# Side chains at a minibinder's interface with a GCN5 family acetyltransferase

The target is a GCN5 family acetyltransferase from Streptomyces, possibly one domain of a larger protein.

Target sequence: MALRDETLTRTRQASPDDLWPVNELHERCSARSRLLRYQRAKDRLTEREWRLLSDPARGWTFLTHPKDASDHIIGITHLMRLPDEPGAVELAMLVEDAWQSKGLGTALTLRAVALAQATGQHTLMASVLAVNHRALALVRRVCPSCTVAEGGERTFRMRL

The site combines a helical surface with neighbouring strands. Against it sits a 64-residue minibinder, mainly using one face of its β-sheet.

Starting binder sequence: MLELLKVLEKENPNSKSRFFFFKSDDYGYILVVITDLKDGSRGIFVDDLPPEIMEKLIKEIEEN

Predicted structure:
């Protein structure tokens, strides 16, 4: 995948063995980027947390890296099943600060939508903090008709 | 936003793959491949494709 500045990246499905490079990504992220992703302070993932996030029964997790550096994870995309709403999945993303604003978020979002449709899901949702202006702009660009809940956390729902 | 253009299947001795071809308004083509292996595991590939590669891949899948 080519970013806006023509830098080439690859995206692959995550495995339980990826905990170390995933936590290297977390270390390189600013505390603000992690706060915006997790909606709370979080420095790293435990082995138990990563096993759950990389479990194919719970959904899909993808890791993005520069073409020539497969262990240098710069982005994580989660498309996770909602346990109380069959056929609905939640999108969450973390992109390393230095790799933001290059078109990667839009490309990964469109790929997540395609994957959700290919796997037969009927709803894609995302929850975004109201202060996360970059993520809010992304959602408005991708889904201008999405339903929005007002408040400190904005929930967007897209019928697939 | 995204339009599903075509779904193709290819069965190999130890796997079955489904190819989902999408068109994006602003991005061109997106391919999702879901491969089911005999051991019950599932592989997923997602990428953006140039139009000429997409057409070549469709032809190759349909011919095999």
């Amino acid at each position: 995948m080519a970013l806006r500045d023509e830098t080439l990246t690859r995206t692959r499905q995550a495995s339980p063995d990826d905990l170390w490079p995933v936590n290297e990504l977390h270390e390189r992220c600013s505390a603000r980027s992690r706060l915006l992703r997790y909606q709370r302070a979080k420095d790293r993932l435990t082995e138990r947390e990563w096993r759950l996030l990389s479990d194919p029964a719970r959904g899909w997790t993808f890791l993005t890296h520069p073409k020539d550096a497969s262990d240098h994870i710069i982005g994580i995309t989660h498309l996770m099943r909602l346990p109380d709403e069959p056929g609905a999945v939640e999108l969450a993303m973390l992109v390393e600060d230095a790799w933001q604003s290059k078109g990667l978020g839009t490309a990964l979002t469109l790929r997540a939508v395609a994957l959700a449709q290919a796997t037969g899901q009927h709803t894609l949702m995302a929850s975004v903090l109201a202060v996360n202006h970059r993520a809010l702009a992304l959602v408005r660009r991708v889904c201008p008709s999405c339903t929005v809940a007002e408040g400190g956390e904005r929930t967007f729902r897209m019928r697939l | 936003m995204l339009e599903l253009l075509k779904v193709l299947e290819k069965e190999n001795p130890n796997s079955k793959s489904r190819f989902f071809f999408f068109k994006s308004d602003d991005y061109g083509y997106i391919l999702v491949v879901i491969t089911d292996l005999k051991d019950g595991s599932r592989g997923i590939f997602v990428d953006d494709l140039p139009p000429e590669i997409m057409e070549k891949l469709i032809k190759e899948i349909e011919e095999n």

The target's helical surface presents A107, L110, A114, L115 and A118, along with the positively charged R111, while its strands contribute Q13, W60 and F62. Every structure and binding outcome here is computed, with nothing measured. Substitutions are always in the binder, and each variant is compared with the current lead, initially the starting design.

## 1. F20Y, F22I, V32T and V46P

Binder F20, F22 and V32 surround target A118, with the latter two also meeting A114, while V46 rests against target R111. With all four replaced, predicted binding is far weaker, and the starting design stays.

No reliable pose emerges. Proline may disturb the strand and threonine adds polarity to a nonpolar patch, but these effects cannot be separated.

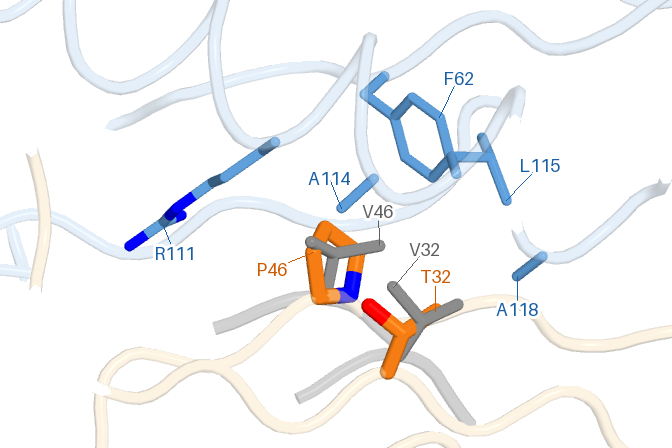
V46P and V32T are overlaid on the earlier pose near target F62, R111, A114, L115 and A118, with old side chains gray, new ones orange and target residues blue. In every panel, a dashed line is a polar contact in that particular model; the description keeps to bonds found in a majority of the models.

## 2. S24M, Y27T, I34Y and I44F

Binder S24 grazes target L110, Y27 covers T106, A107 and L110, I34 meets A118, and I44 contacts W60, F62 and L115. This variant ranks far worse and is dropped.

Its placement is uncertain. Removing one ring and introducing two elsewhere could create both gaps and crowding.

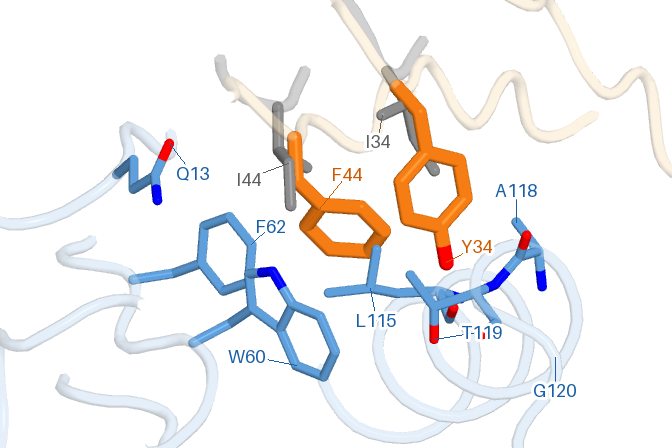
I44F and I34Y are overlaid on the earlier pose near target W60, F62, L115 and A118.

## 3. V46I

Binder V46, on the fourth strand, touches only target R111. The isoleucine variant is predicted to bind more tightly and becomes the current lead.

I46 keeps R111 and also reaches target F62 and L115, although binder F22 loses contact with A118. The extra carbon probably fills nonpolar space while preserving the β-branched shape that suits strands.

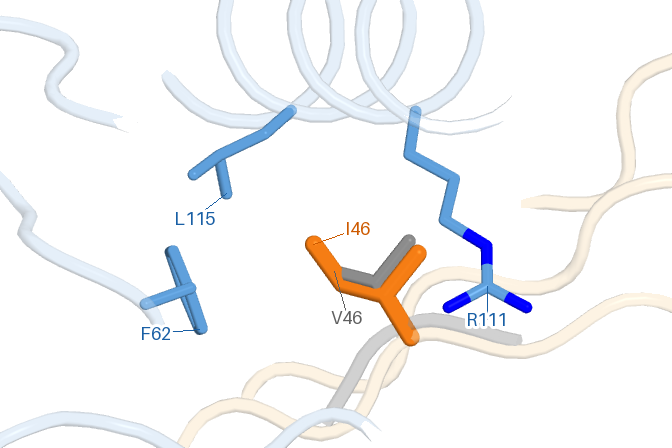
V46I is shown with target F62, R111 and L115.

## 4. G43D

Binder G43, in the same strand, has no consistent target contact. With aspartate, the modelled interface improves, and G43D is carried forward.

D43 only brushes target Q13, which explains little. Replacing a flexible glycine may instead steady the strand.

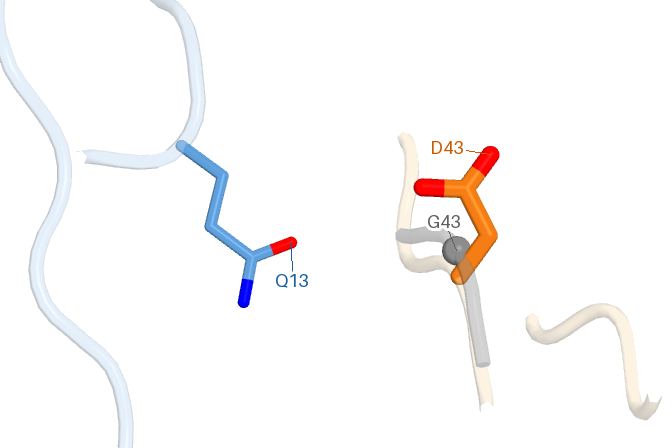
G43D is shown with target Q13.

## 5. F22V

In the current lead, binder F22 lies against target A114 and Q117. Valine makes predicted binding much weaker, so phenylalanine stays.

The binder no longer adopts a dependable pose. Valine is also hydrophobic, but probably too short to cover this stretch of helix as the ring does.

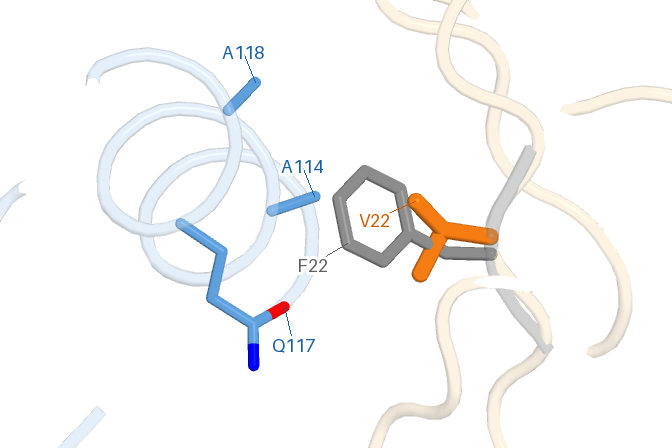
F22V is shown with target A114, Q117 and A118.

## 6. L2Y, F20I, I34K and D48L

Binder L2 touches target L110, V113 and A114, F20 and I34 meet A118, and D48 forms a salt bridge with R111. The combination ranks far worse and is discarded.

No trustworthy pose is available to assign the blame. Lysine's charge beside a nonpolar patch is one possible cause.

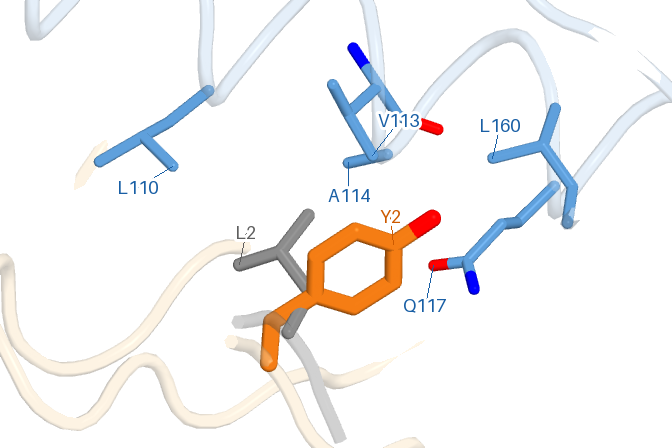
L2Y is overlaid on the earlier pose near target L110, V113, A114 and Q117.

## 7. D43H

Binder D43 makes glancing contact with target Q13. With histidine, predicted binding is essentially unchanged, and the current lead keeps aspartate.

H43 has no lasting target contact. Neither the negative charge nor the touch on Q13 therefore seems necessary, consistent with the earlier gain coming from removing glycine.

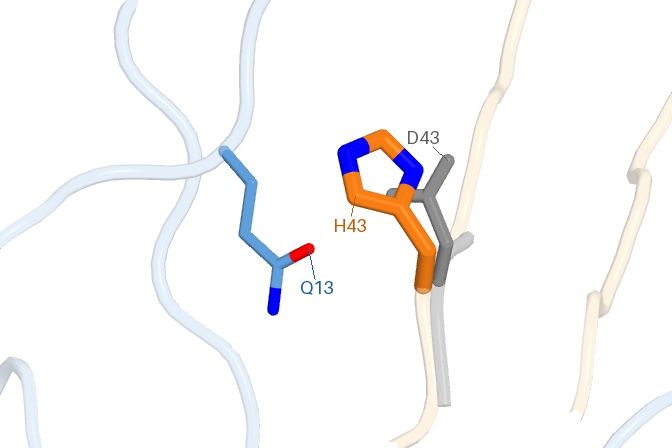
D43H is shown with target Q13.

## 8. S24H, S41R and D48F

Binder S24 skims target L110, S41 has no regular partner, and D48 pairs with R111. This variant is predicted to bind more tightly, and all three substitutions enter the current lead.

H24 still only skims L110, and R41 finds no partner. F48 trades the salt bridge for packing against target A107, L110 and R111, while binder L2 loses L110. The ring plausibly buries more nonpolar surface, including arginine's carbon chain, though this variant does not isolate its contribution.

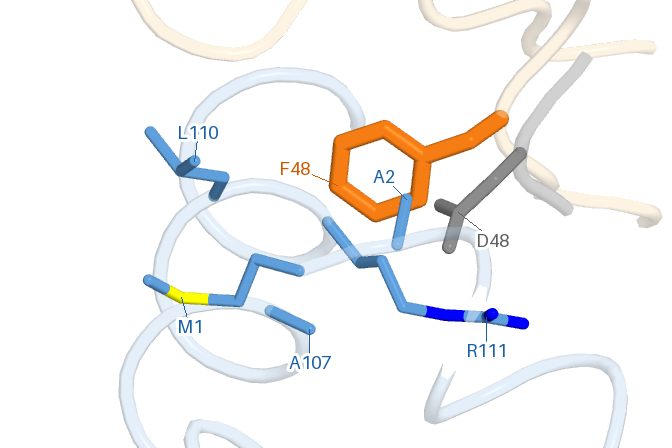
D48F is shown with target A107, L110 and R111.

## 9. F48E

Binder F48 covers target A107, L110 and R111. With glutamate, the modelled interface deteriorates, so F48 is retained.

E48 touches only target M1 and forms no salt bridge with R111. Binder I44 picks up a contact with F62, evidently without compensating. This single substitution supports the inference that the ring's packing matters.

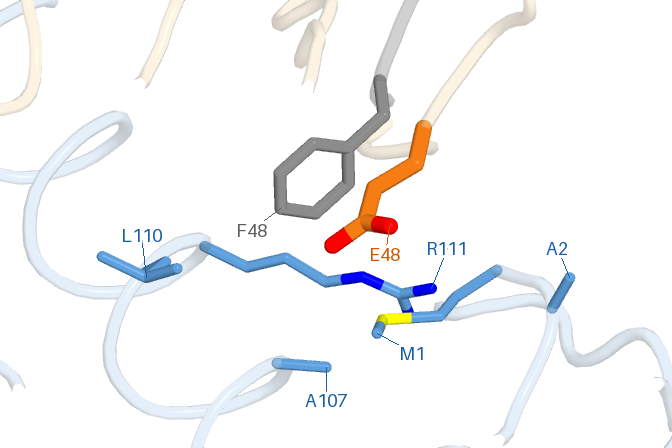
F48E is shown with target M1, A107, L110 and R111.

## 10. M1L, F20M, F22W and V32L

Binder M1 touches target P144, while F20, F22 and V32 cluster over the helix around A118. Predicted binding is far weaker, and the current lead stands.

The variant has no convincing pose. Every replacement is hydrophobic, so shape is the likelier problem, perhaps crowding from tryptophan and leucine together.

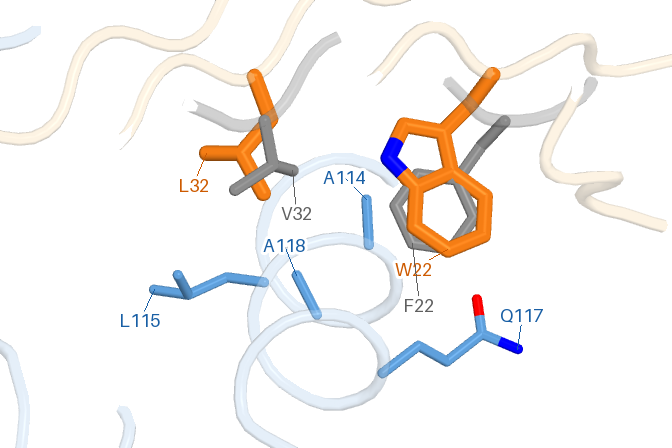
F22W and V32L are shown with target A114, L115, Q117 and A118.

## 11. I46Y

Binder I46 contacts target F62, R111 and L115, and makes a backbone hydrogen bond to R111. Tyrosine ranks far worse, so isoleucine remains.

Y46 keeps all these interactions and adds target T11, so the contacts alone do not explain the loss. A space that suits isoleucine better than valine may still be too cramped for tyrosine.

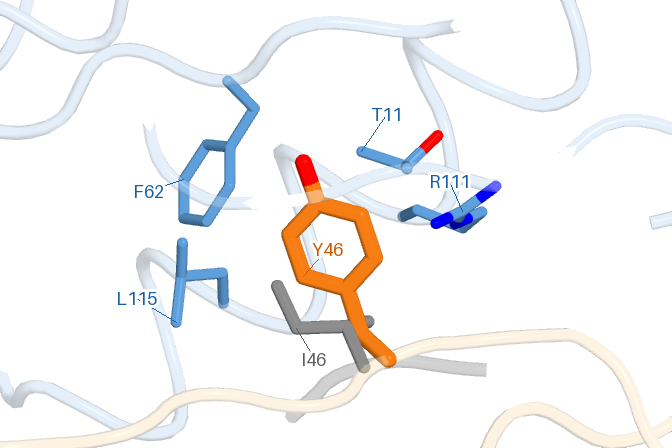
I46Y is shown with target T11, F62, R111 and L115.

## 12. E11K

Binder E11, on the first strand, has no persistent target contact. The lysine variant ranks about the same and is not adopted.

K11 also stays clear of the target, which probably explains why reversing the charge matters so little.

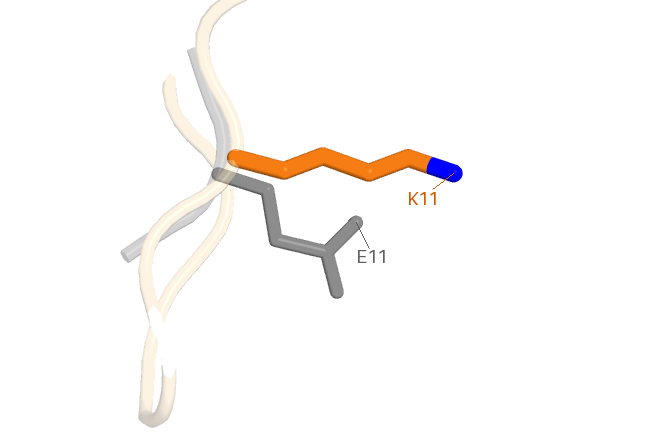
E11K is shown, with no target residue close enough to draw.

## 13. F20E, F22W, V32I and F48R

Binder F20, F22 and V32 gather around target A118, and F48 covers A107, L110 and R111. The variant is predicted to bind much more weakly and is set aside.

Its pose is unresolved. Two rings give way to charges, and R48 could repel target R111, but no single cause is established.

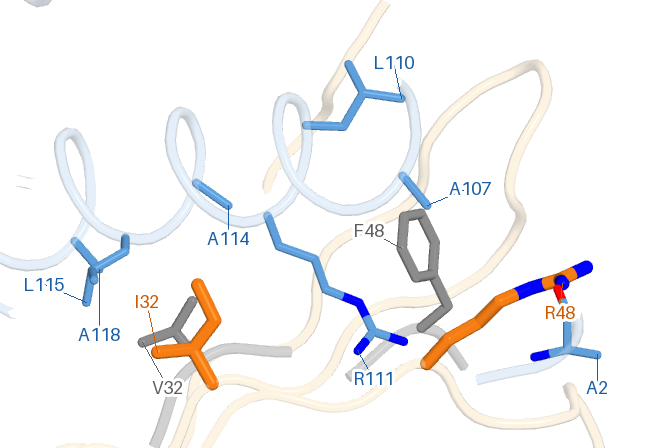
F48R and V32I are shown with target A107, L110, R111, A114, L115 and A118.

## 14. F22Y, Y29F, I44P and F48D

Binder F22 meets target A114, Q117 and A118, I44 meets W60 and L115, and F48 meets A107, L110 and R111. Y29 has no stable partner. The modelled interface deteriorates sharply, and none of these substitutions is kept.

Y22 hydrogen-bonds to the target backbone at A114 and A118, D48 restores the R111 salt bridge, and H24 now rests against L110. P44 touches target Q13, W60 and F62, while F29 remains out of contact. The new polar bonds may fail to offset losing the ring at 48 and putting proline in a strand.

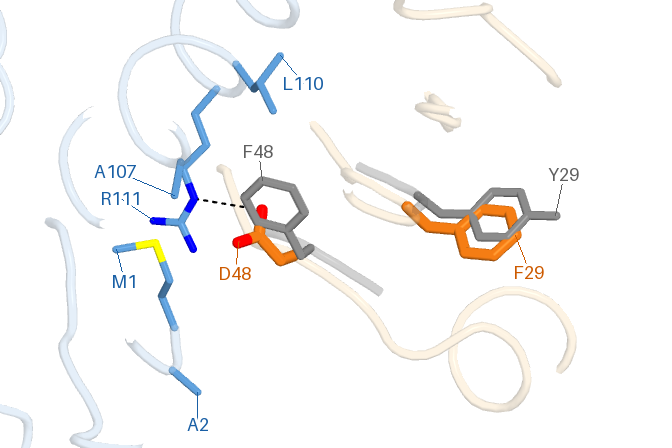
F48D and Y29F are shown with target M1, A107, L110 and R111.

## 15. D39S, R42Q, I44V and P51K

Binder R42 brushes target Q13, and I44 contacts W60 and L115. Neither D39, in a loop, nor P51, in a helix, engages the target. Predicted binding is stronger, and this variant becomes the current lead.

V44 contacts target F62 and L115 and makes a backbone hydrogen bond to Q13. Q42 lightly touches Q13 and W60, while S39 and K51 make no regular contact. The smaller valine may let the strand settle closer, although the credit belongs to the whole set.

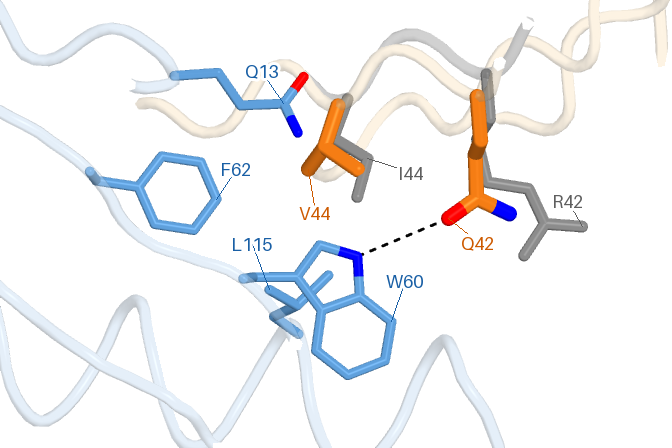
I44V and R42Q are shown with target Q13, W60, F62 and L115.

## 16. V44S

Binder V44 lies against target F62 and L115, with its backbone bonded to Q13. The serine variant is predicted to bind far more weakly, so valine stays.

S44 preserves the hydrogen bond but loses both packing contacts, and binder F48 loses a contact with target L3. The backbone bond apparently cannot replace nonpolar packing.

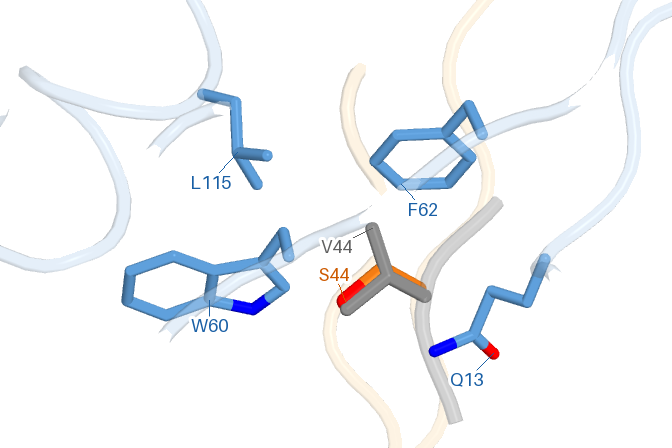
V44S is shown with target Q13, W60, F62 and L115.

## 17. F20Y, V44P and D47Y

Binder F20 touches target A118, and V44 engages Q13, F62 and L115. D47 forms a salt bridge with target R111 while lying near the like-charged E6. The combination ranks far worse, leaving the current lead in place.

Y20 adds a hydrogen bond to the backbone of A118, but Y47 has no steady partner. P44 touches target W60, F62 and L115 without bonding to Q13, as expected for a residue lacking an amide hydrogen. Binder F22 also loses A118, and I46 loses F62. Any of these losses could contribute.

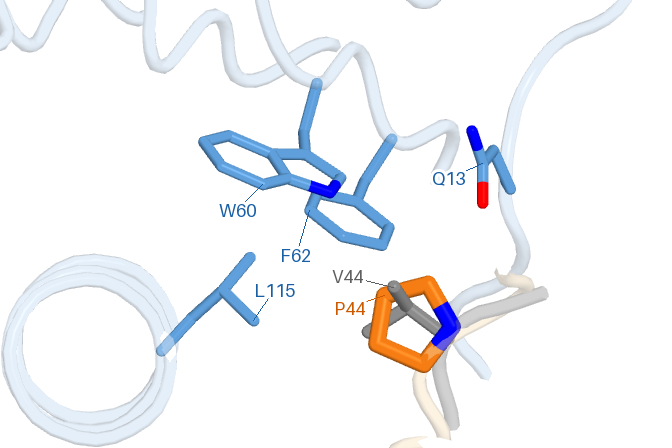
V44P is shown with target Q13, W60, F62 and L115.

## The resulting design

Variant 15 is the best overall. It ranks far better than the start and has a confidently predicted interface, carrying S24H, D39S, S41R, R42Q, G43D, I44V, V46I, D48F and P51K.

Final binder sequence: MLELLKVLEKENPNSKSRFFFFKHDDYGYILVVITDLKSGRQDVFIDFLPKEIMEKLIKEIEEN

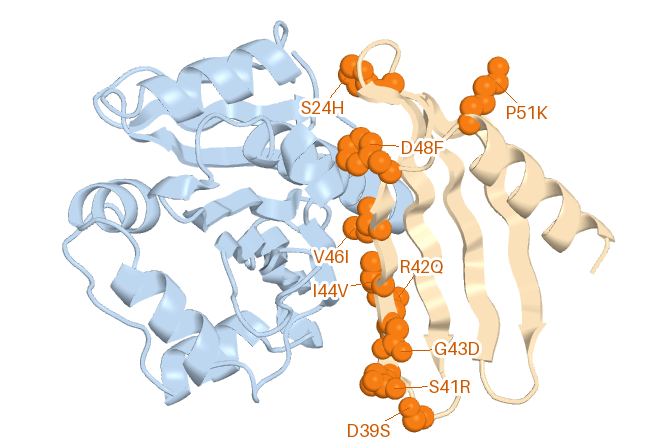
The final complex shows the target in pale blue and the binder in pale orange, with side chains that differ from the start as orange spheres.

## What this target wants from a binder

The predictions favor a closely fitted, mostly nonpolar sheet face. On the binder's fourth strand, that means valine at 44 and isoleucine at 46 against target F62 and L115, and phenylalanine at 48 over A107, L110 and R111. Backbone hydrogen bonds to target Q13 and R111 accompany this packing, as does the D47 salt bridge. At 43, aspartate and histidine serve about equally, with aspartate ranking above glycine.

Binder F22 supplies a ring over target A114, Q117 and A118. L2, F20, Y27, I30, V32 and I34 complete the cover of the helix, though their individual importance is untested.

The clearest substitutions to avoid are valine at 22, serine at 44, tyrosine at 46 and glutamate at 48. Strand prolines and simultaneous replacements around target A118 also accompany much weaker predicted binding, though only in combinations. Overall, the predictions favor side chains sized to the available space over simply adding bulk or polar bonds.